Mutating a nanobody against an FCD domain-containing protein

The target is an FCD domain-containing protein from Streptoalloteichus: MVCRGLVLGDYLVAVQRFIAQLGQPADIARFHGLAGAVLRGDASALLVFLHTARNRLVAHQAPPEVWDRHDEALSVVVDLAADGATFRRLENDLHRGLLMSYRAAVWE

The starting nanobody, numbered sequentially along its chain: EVQLVESGGGLVQTGDSLRLSCAASGSISSSSSMAWFRQAPGKQRELVARVFSSGYTRYADFAKVRFTISRDTAKQTVYLQMSSLRPEDTAVYYCAVRQSGRDYWGQGTQVTVSS

Computed backbone of the complex, before any changes:
């Protein structure tokens, strides 16, 4: 069984890497700020992150692996809303997932 | 390019179990997700379950208790274990692969549950 926080953390990292490759400082700063807010448990920031990311994935024709991460993250958010999960619990899962994704990215 | 072949459907009785299989021929992306949908006569096609490349799974409400989705990534195959089957589960079951926002569909396999 895959932890929802790990899925979301992997997604945050995948988008930030894609955005960094585009080399636009305003976007890099914006997604970094949004990811930070998500880590602090701001559910609105996650929704803004998803929306803004989709626009960039369309505009810059993102590769399949980034799109597939985005679809997965949307499914997690829908399931969280349907289950009534608390955002405090989500915050803890996101923090751990982000750290694990960062470790994997560094060693690849 | 991608072809999906479902198997395991058939006629069963209420309370029986069935296991559906779907194998992809041709190369699918390692990031793809695989899913089962179903369509009963006169109804719209509906999601039964989906499994993502990470292993994360999503189920329709009617499937959460009685059905289990799994995949074998090495074989590019997805399974649907159905238990405690009911007449309302009667439908054509379709295998699907999603990659890069596009869906690829199998031909479907008929599941008929008699009372």
């Amino acid at each position: 069984m895959v932890c929802r926080g790990l899925v979301l953390g992997d997604y945050l990292v995948a988008v930030q890497r894609f955005i960094a490759q585009l080399g636009q400082p305003a976007d890099i700063a914006r997604f970094h700020g949004l990811a930070g807010a998500v880590l602090r448990g701001d559910a609105s920031a996650l929704l803004v992150f998803l929306h803004t990311a989709r626009n960039r994935l369309v505009a810059h024709q993102a590769p399949p692996e980034v799109w597939d991460r985005h679809d997965e993250a949307l499914s997690v958010v829908v399931d969280l809303a349907a289950d009534g999960a608390t955002f405090r619990r989500l915050e803890n899962d996101l923090h751990r997932g982000l750290l694990m994704s960062y470790r994997a990215a560094v060693w690849e | 390019e991608v072809q999906l072949v479902e198997s395991g459907g058939g006629l069963v009785q209420t309370g029986d179990s069935l296991r559906l299989s779907c194998a992809a021929s041709g190369s699918i992306s390692s990031s793809s997700s695989m899913a089962w949908f179903r369509q009963a006569p006169g109804k719209q096609r509906e999601l039964v379950a989906r499994v993502f490349s990470s292993g994360y799974t999503r189920y329709a409400d009617f499937a959460k208790v009685r059905f289990t989705i799994s995949r074998d990534t090495a074989k590019q195959t997805v399974y649907l274990q159905m238990s405690s089957l009911r007449p309302e589960d009667t439908a054509v079951y379709y295998c699907a692969v999603r990659q890069s926002g596009r869906d690829y569909w199998g031909q479907g396999t008929q599941v008929t549950v008699s009372s």

None of these binders has been made or assayed, so every structure and outcome here is a computed prediction.

How would Y56K, in CDR2, change the binder's engagement with the target? Prediction: It weakens engagement greatly. Binder Y56 hydrogen bonds to target R4 and D79 and rests against R4, V7 and V76. With lysine, the binder has no reliably modelled placement. Lysine lacks the ring and hydroxyl and brings a positive charge near target R4, any of which could be costly. The starting design remains the parent sequence, the best so far, on which the next step is made.

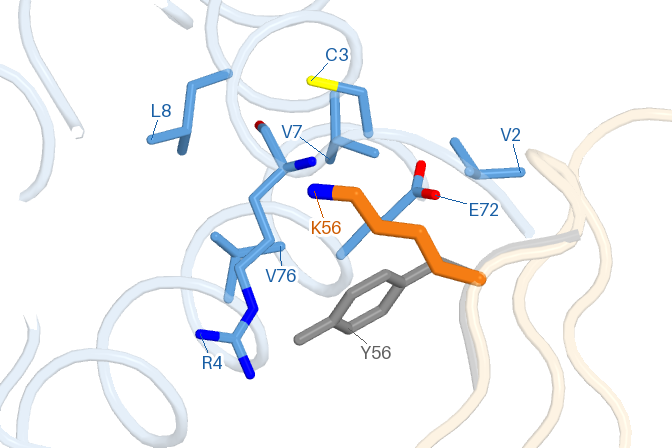
Y56K overlaid on the parent pose, with the old side chain gray, the new one orange and target residues, including R4, V7 and V76, blue. Each close-up shows one of several predicted models, with close polar atoms joined by dashes; the text counts only contacts that most of the models share.

Does S54A together with Y56F improve binding to the target? Prediction: No, it makes binding much worse. Each mutation removes a CDR2 hydroxyl, that of S54 from beside target E72 and that of Y56 from beside R4 and D79. No clear binding mode emerges even though the ring is kept. The hydrogen bonds probably matter, but this step cannot tell us which.

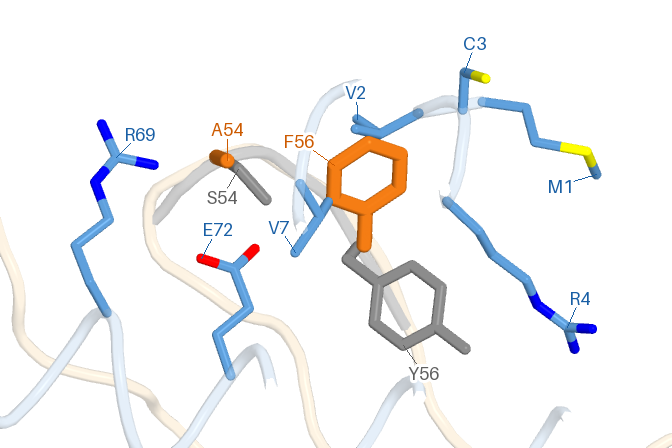
S54A and Y56F overlaid on the parent pose, near target R4, V7 and E72.

Does the R58L variant show enhanced affinity over the parent sequence? Prediction: No, diminished. Binder R58, in CDR2, lies against target D79 and forms a salt bridge with it. Leucine offers a carboxylate no charge partner, which may be why the variant's position on the target becomes uncertain.

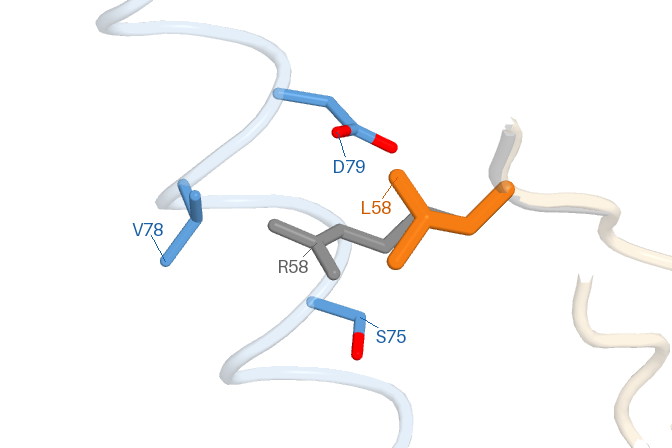
R58L overlaid on the parent pose, near target S75, V78 and D79.

Does the S54V variant lose affinity for the target? Prediction: Yes, a great deal. This time binder S54 changes alone, and the complex cannot be modelled with confidence. Valine cannot supply the side-chain hydrogen bond to target E72, and its branched, nonpolar shape is probably a poor neighbour for that acid.

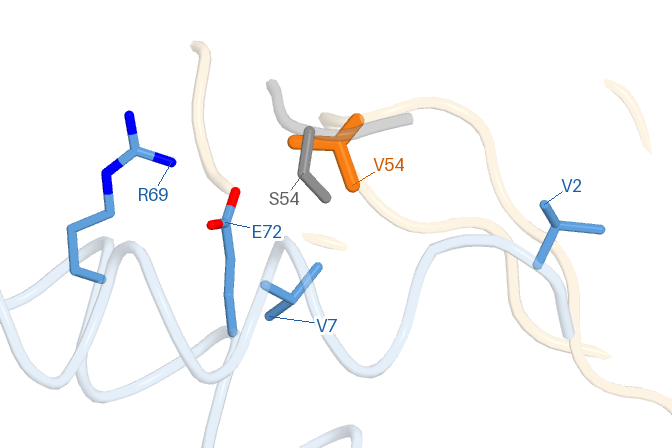
S54V beside target V2, V7, R69 and E72.

How would R98Y, in CDR3, change the binder's engagement? Prediction: It weakens engagement sharply. Binder R98 only grazes target D68 and D71, so direct contact does little to explain why the tyrosine variant finds no dependable fit. Charges attract over a distance, however, and arginine may be useful simply by sitting near two aspartates.

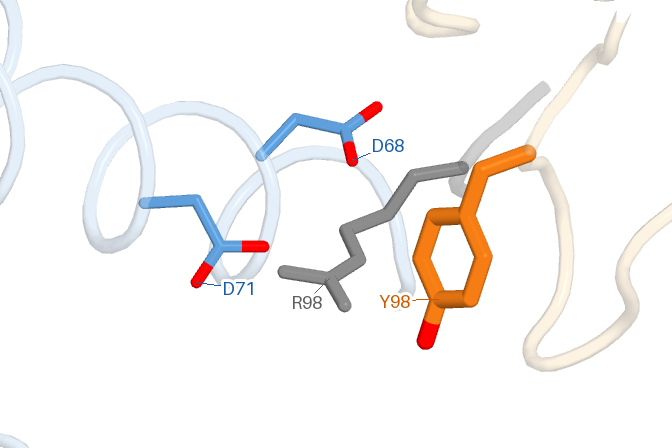
R98Y beside target D68 and D71.

Does F52V improve binding? Prediction: No, it makes binding far worse. Binder F52, in CDR2, lies across D71, E72 and S75 on a target helix. The valine variant has no convincing pose, plausibly because a short side chain cannot cover the surface that the ring does.

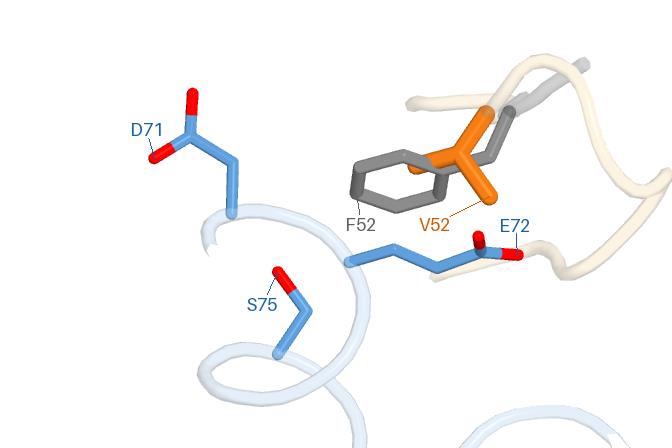
F52V overlaid on the parent pose, near target D71, E72 and S75.

Does the variant with R98T and S100G show enhanced affinity over the parent sequence? Prediction: Yes, enhanced. In CDR3, T98 stays at the fringe of target D68 and D71, as arginine does. G100 gives up the serine's packing against target P64 but keeps the backbone hydrogen bond to D68. These contacts do not explain the gain, and we cannot yet credit either mutation. Both enter the parent sequence.

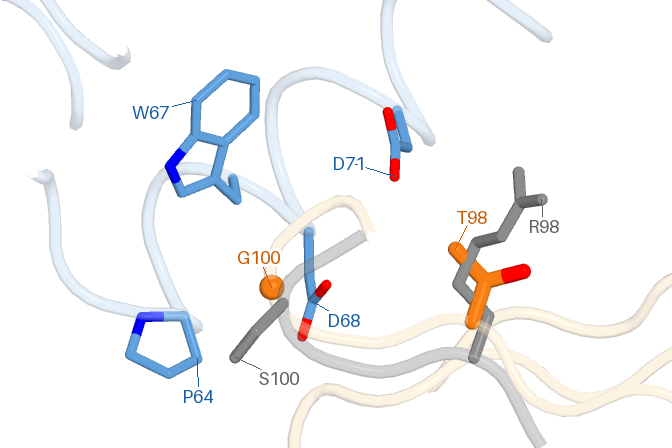
R98T and S100G beside target P64, W67, D68 and D71.

Does the G100S variant lose affinity for the target? Prediction: Yes, much is lost. Restoring serine while keeping T98 isolates binder position 100, and the pose becomes unreliable. Glycine permits backbone angles that other residues resist, so it may let the loop make its hydrogen bond to target D68 with less strain.

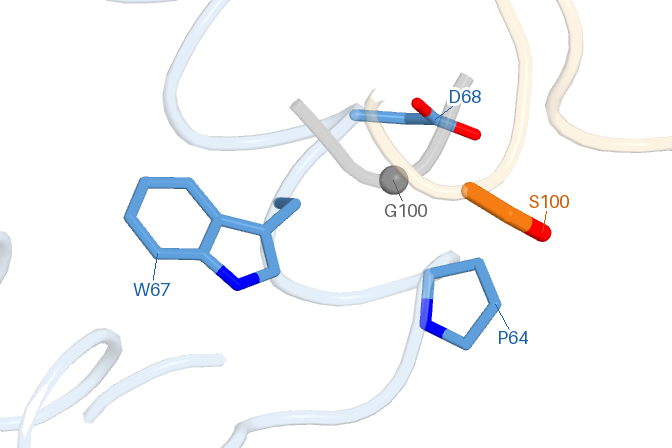
G100S beside target P64, W67 and D68.

How would S32Y with S54M change the binder's engagement? Prediction: It weakens engagement severely. Binder S32, in CDR1, only brushes target D68, while S54 hydrogen bonds to E72. With both enlarged, no trustworthy complex is found. Losing the hydroxyl at 54 fits the earlier steps, though crowding by the new tyrosine could also contribute.

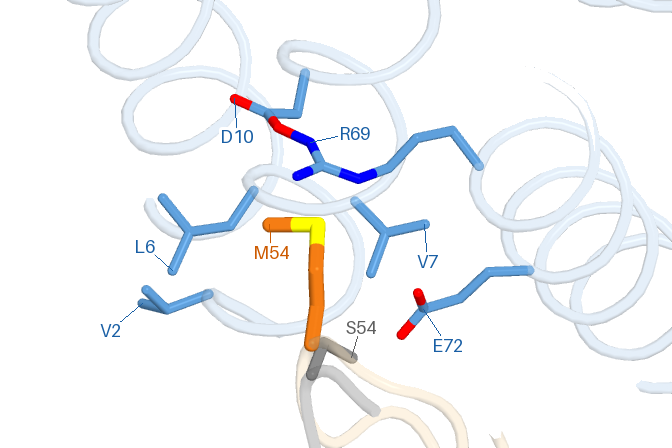
S54M beside target V2, V7, R69 and E72.

Does Y56R with G100S improve binding to the target? Prediction: No, it makes binding much worse. In the parent sequence, Y56 hydrogen bonds to target R4 and D79 and packs against R4 and V76, while the G100 backbone holds D68. The variant's contacts cannot be assigned reliably. Because G100S is already very damaging alone, we learn little about arginine at 56.

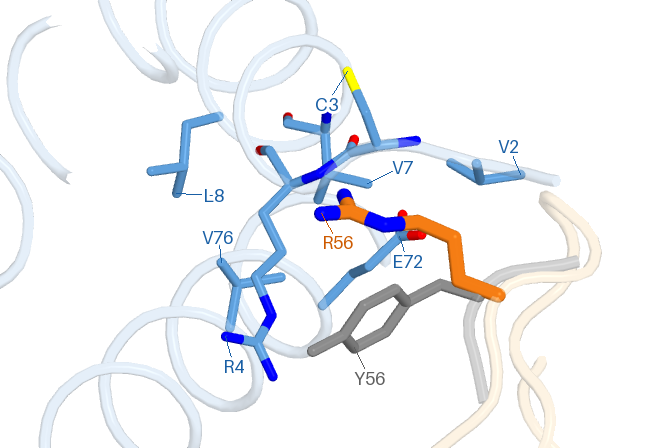
Y56R overlaid on the parent pose, near target R4, V7 and V76.

Does the T98R variant show enhanced affinity over the parent sequence? Prediction: Yes, enhanced. Both side chains make only marginal contact with target D68 and D71, so the benefit may come from returning a positive charge to an acidic patch. R98 is carried forward. The parent sequence now differs from the start by S100G alone, which identifies glycine as the helpful half of the earlier pair.

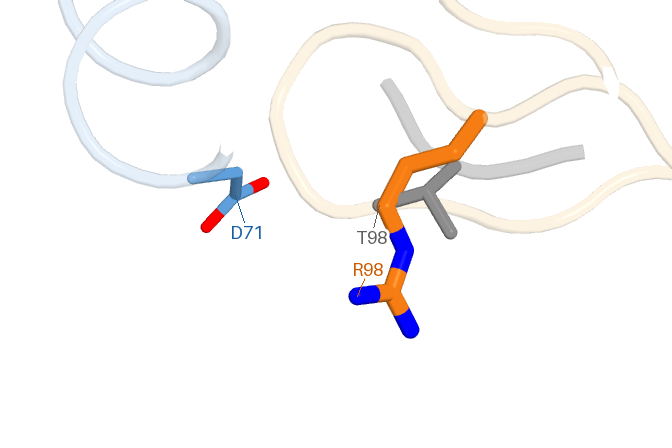
T98R beside target D71.

Does the R98Q variant lose affinity for the target? Prediction: Yes, and the loss is large. Glutamine skims target D68 and D71 just as arginine does, so the contacts show no cause. It is long and polar but neutral, which again suggests that charge is what counts at binder position 98.

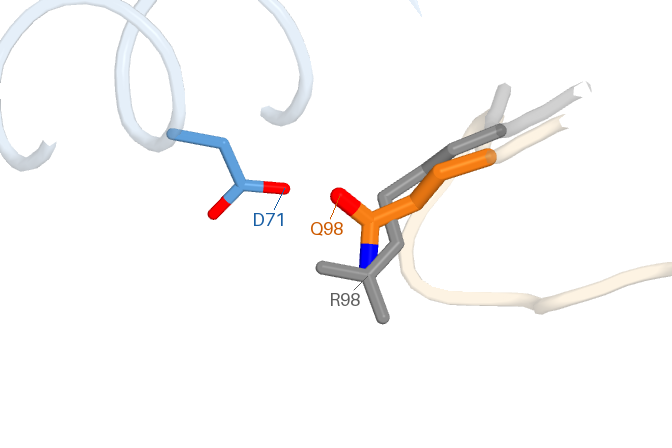
R98Q beside target D71.

How would G100K change the binder's engagement? Prediction: It weakens engagement greatly. Binder G100 meets target D68 through its backbone, and the lysine variant has no well-defined placement. A nearby acid is apparently not enough to make lysine welcome. As with serine, the side chain may crowd the site or restrict the loop.

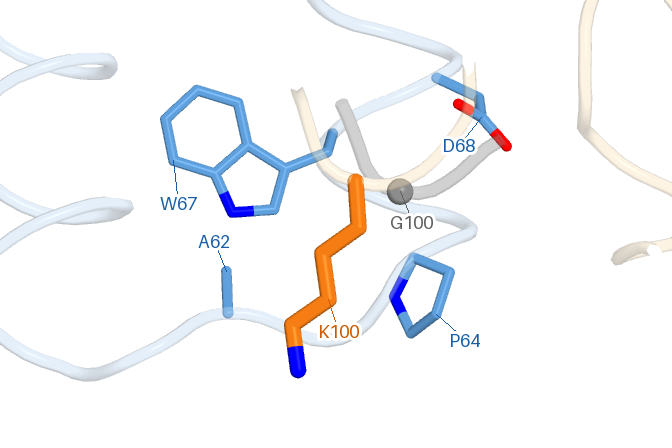
G100K beside target A62, P64, W67 and D68.

Does R50I with R98E improve binding? Prediction: No, it makes binding far worse. Binder R50, in CDR2, lightly contacts target E108, and R98 sits at the edge of D68 and D71. The pair removes two positive charges and adds a negative one facing an acidic surface, and no credible pose results. Poorer electrostatics is a likely cause, though we cannot apportion it between the mutations.

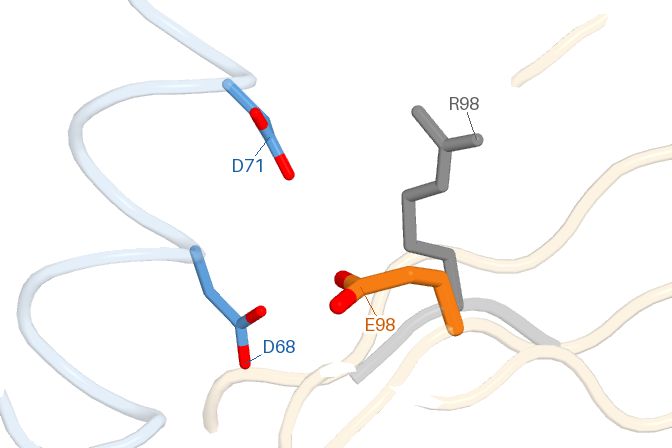
R98E overlaid on the parent pose, near target D68 and D71.

Does the G101K variant show enhanced affinity over the parent sequence? Prediction: Yes, greatly enhanced. Binder G101, in CDR3, hardly reaches target W67, D68 and D71, whereas lysine packs against W67. Its long hydrocarbon stem suits an indole ring, and its charge probably suits the neighbouring acids. Contacts also appear elsewhere: binder F37 meets target E108, binder R50 forms a salt bridge with target D71, and binder R58 rests on target S75. This suggests that the whole nanobody seats more closely. K101 joins the parent sequence.

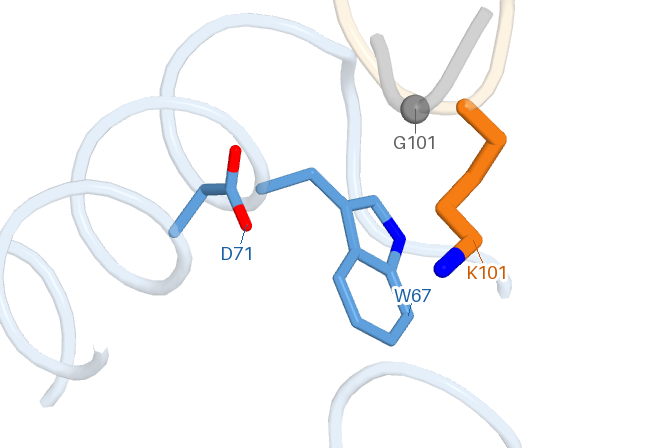
G101K beside target W67 and D71.

Does the G55Y variant lose affinity for the target? Prediction: Yes, a great deal. At this CDR2 position, tyrosine makes no more than the glancing contact with target V2 that glycine makes. Binder F52 gains packing against target D71, but binder S31 loses its packing with target E65, and binder Y56 loses both its hydrogen bond and its packing with target R4. The bulky residue seems to shift the loop at its neighbour's expense, and G55 is retained.

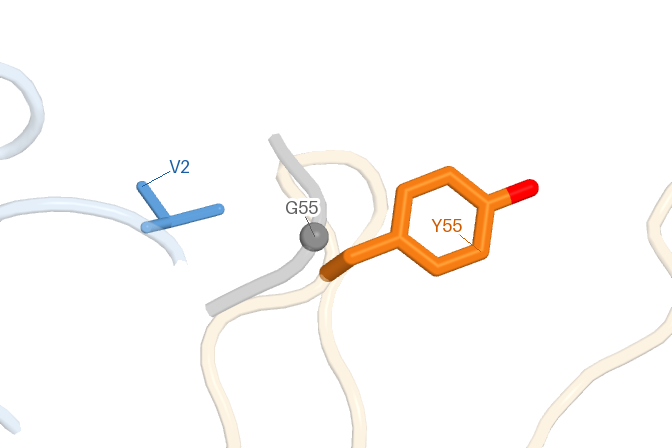
G55Y beside target V2.

The best design overall carries S100G and G101K and is predicted to bind far better than the start: EVQLVESGGGLVQTGDSLRLSCAASGSISSSSSMAWFRQAPGKQRELVARVFSSGYTRYADFAKVRFTISRDTAKQTVYLQMSSLRPEDTAVYYCAVRQGKRDYWGQGTQVTVSS

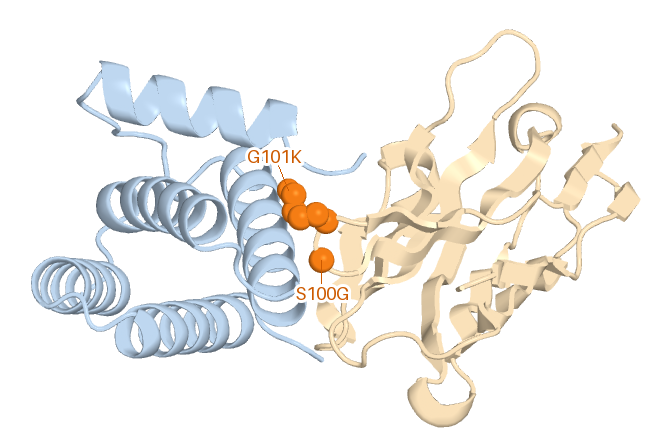
The whole final complex, with the target pale blue, the binder pale orange and the changes S100G and G101K as orange spheres.

What, then, does this target want from a binder? The predictions favor hydrogen bond donors and well-placed positive charges along its acidic helix. In the confidently modelled final complex, binder R50 and R98 form salt bridges with target D71, and binder R58 does so with target D79 and E108. Small hydroxyl side chains at binder positions 31 and 54 hydrogen bond to target D68 and E72, respectively.

Aromatic packing complements those polar contacts. The predictions favor phenylalanine at binder position 52, against target E72 and S75, and tyrosine at 56, which packs among target V2, R4, V7 and V76 and hydrogen bonds to R4 and D79. In CDR3 they favor glycine at 100, bonding through its backbone to target D68, and lysine at 101 against target W67. Target W107 is surrounded by binder A35, F37, R50, A96, R98, D103 and W105, and target E108 meets binder F37 and L47, although most of these positions are not varied here.

The predictions argue against removing the positive charge at binder position 58 or 98, the hydroxyl at 54 or the ring at 52 or 56, and against adding bulk at 55 or 100. Placement matters as much as charge: lysine is predicted to help greatly at 101 and to do great harm one residue away, at 100.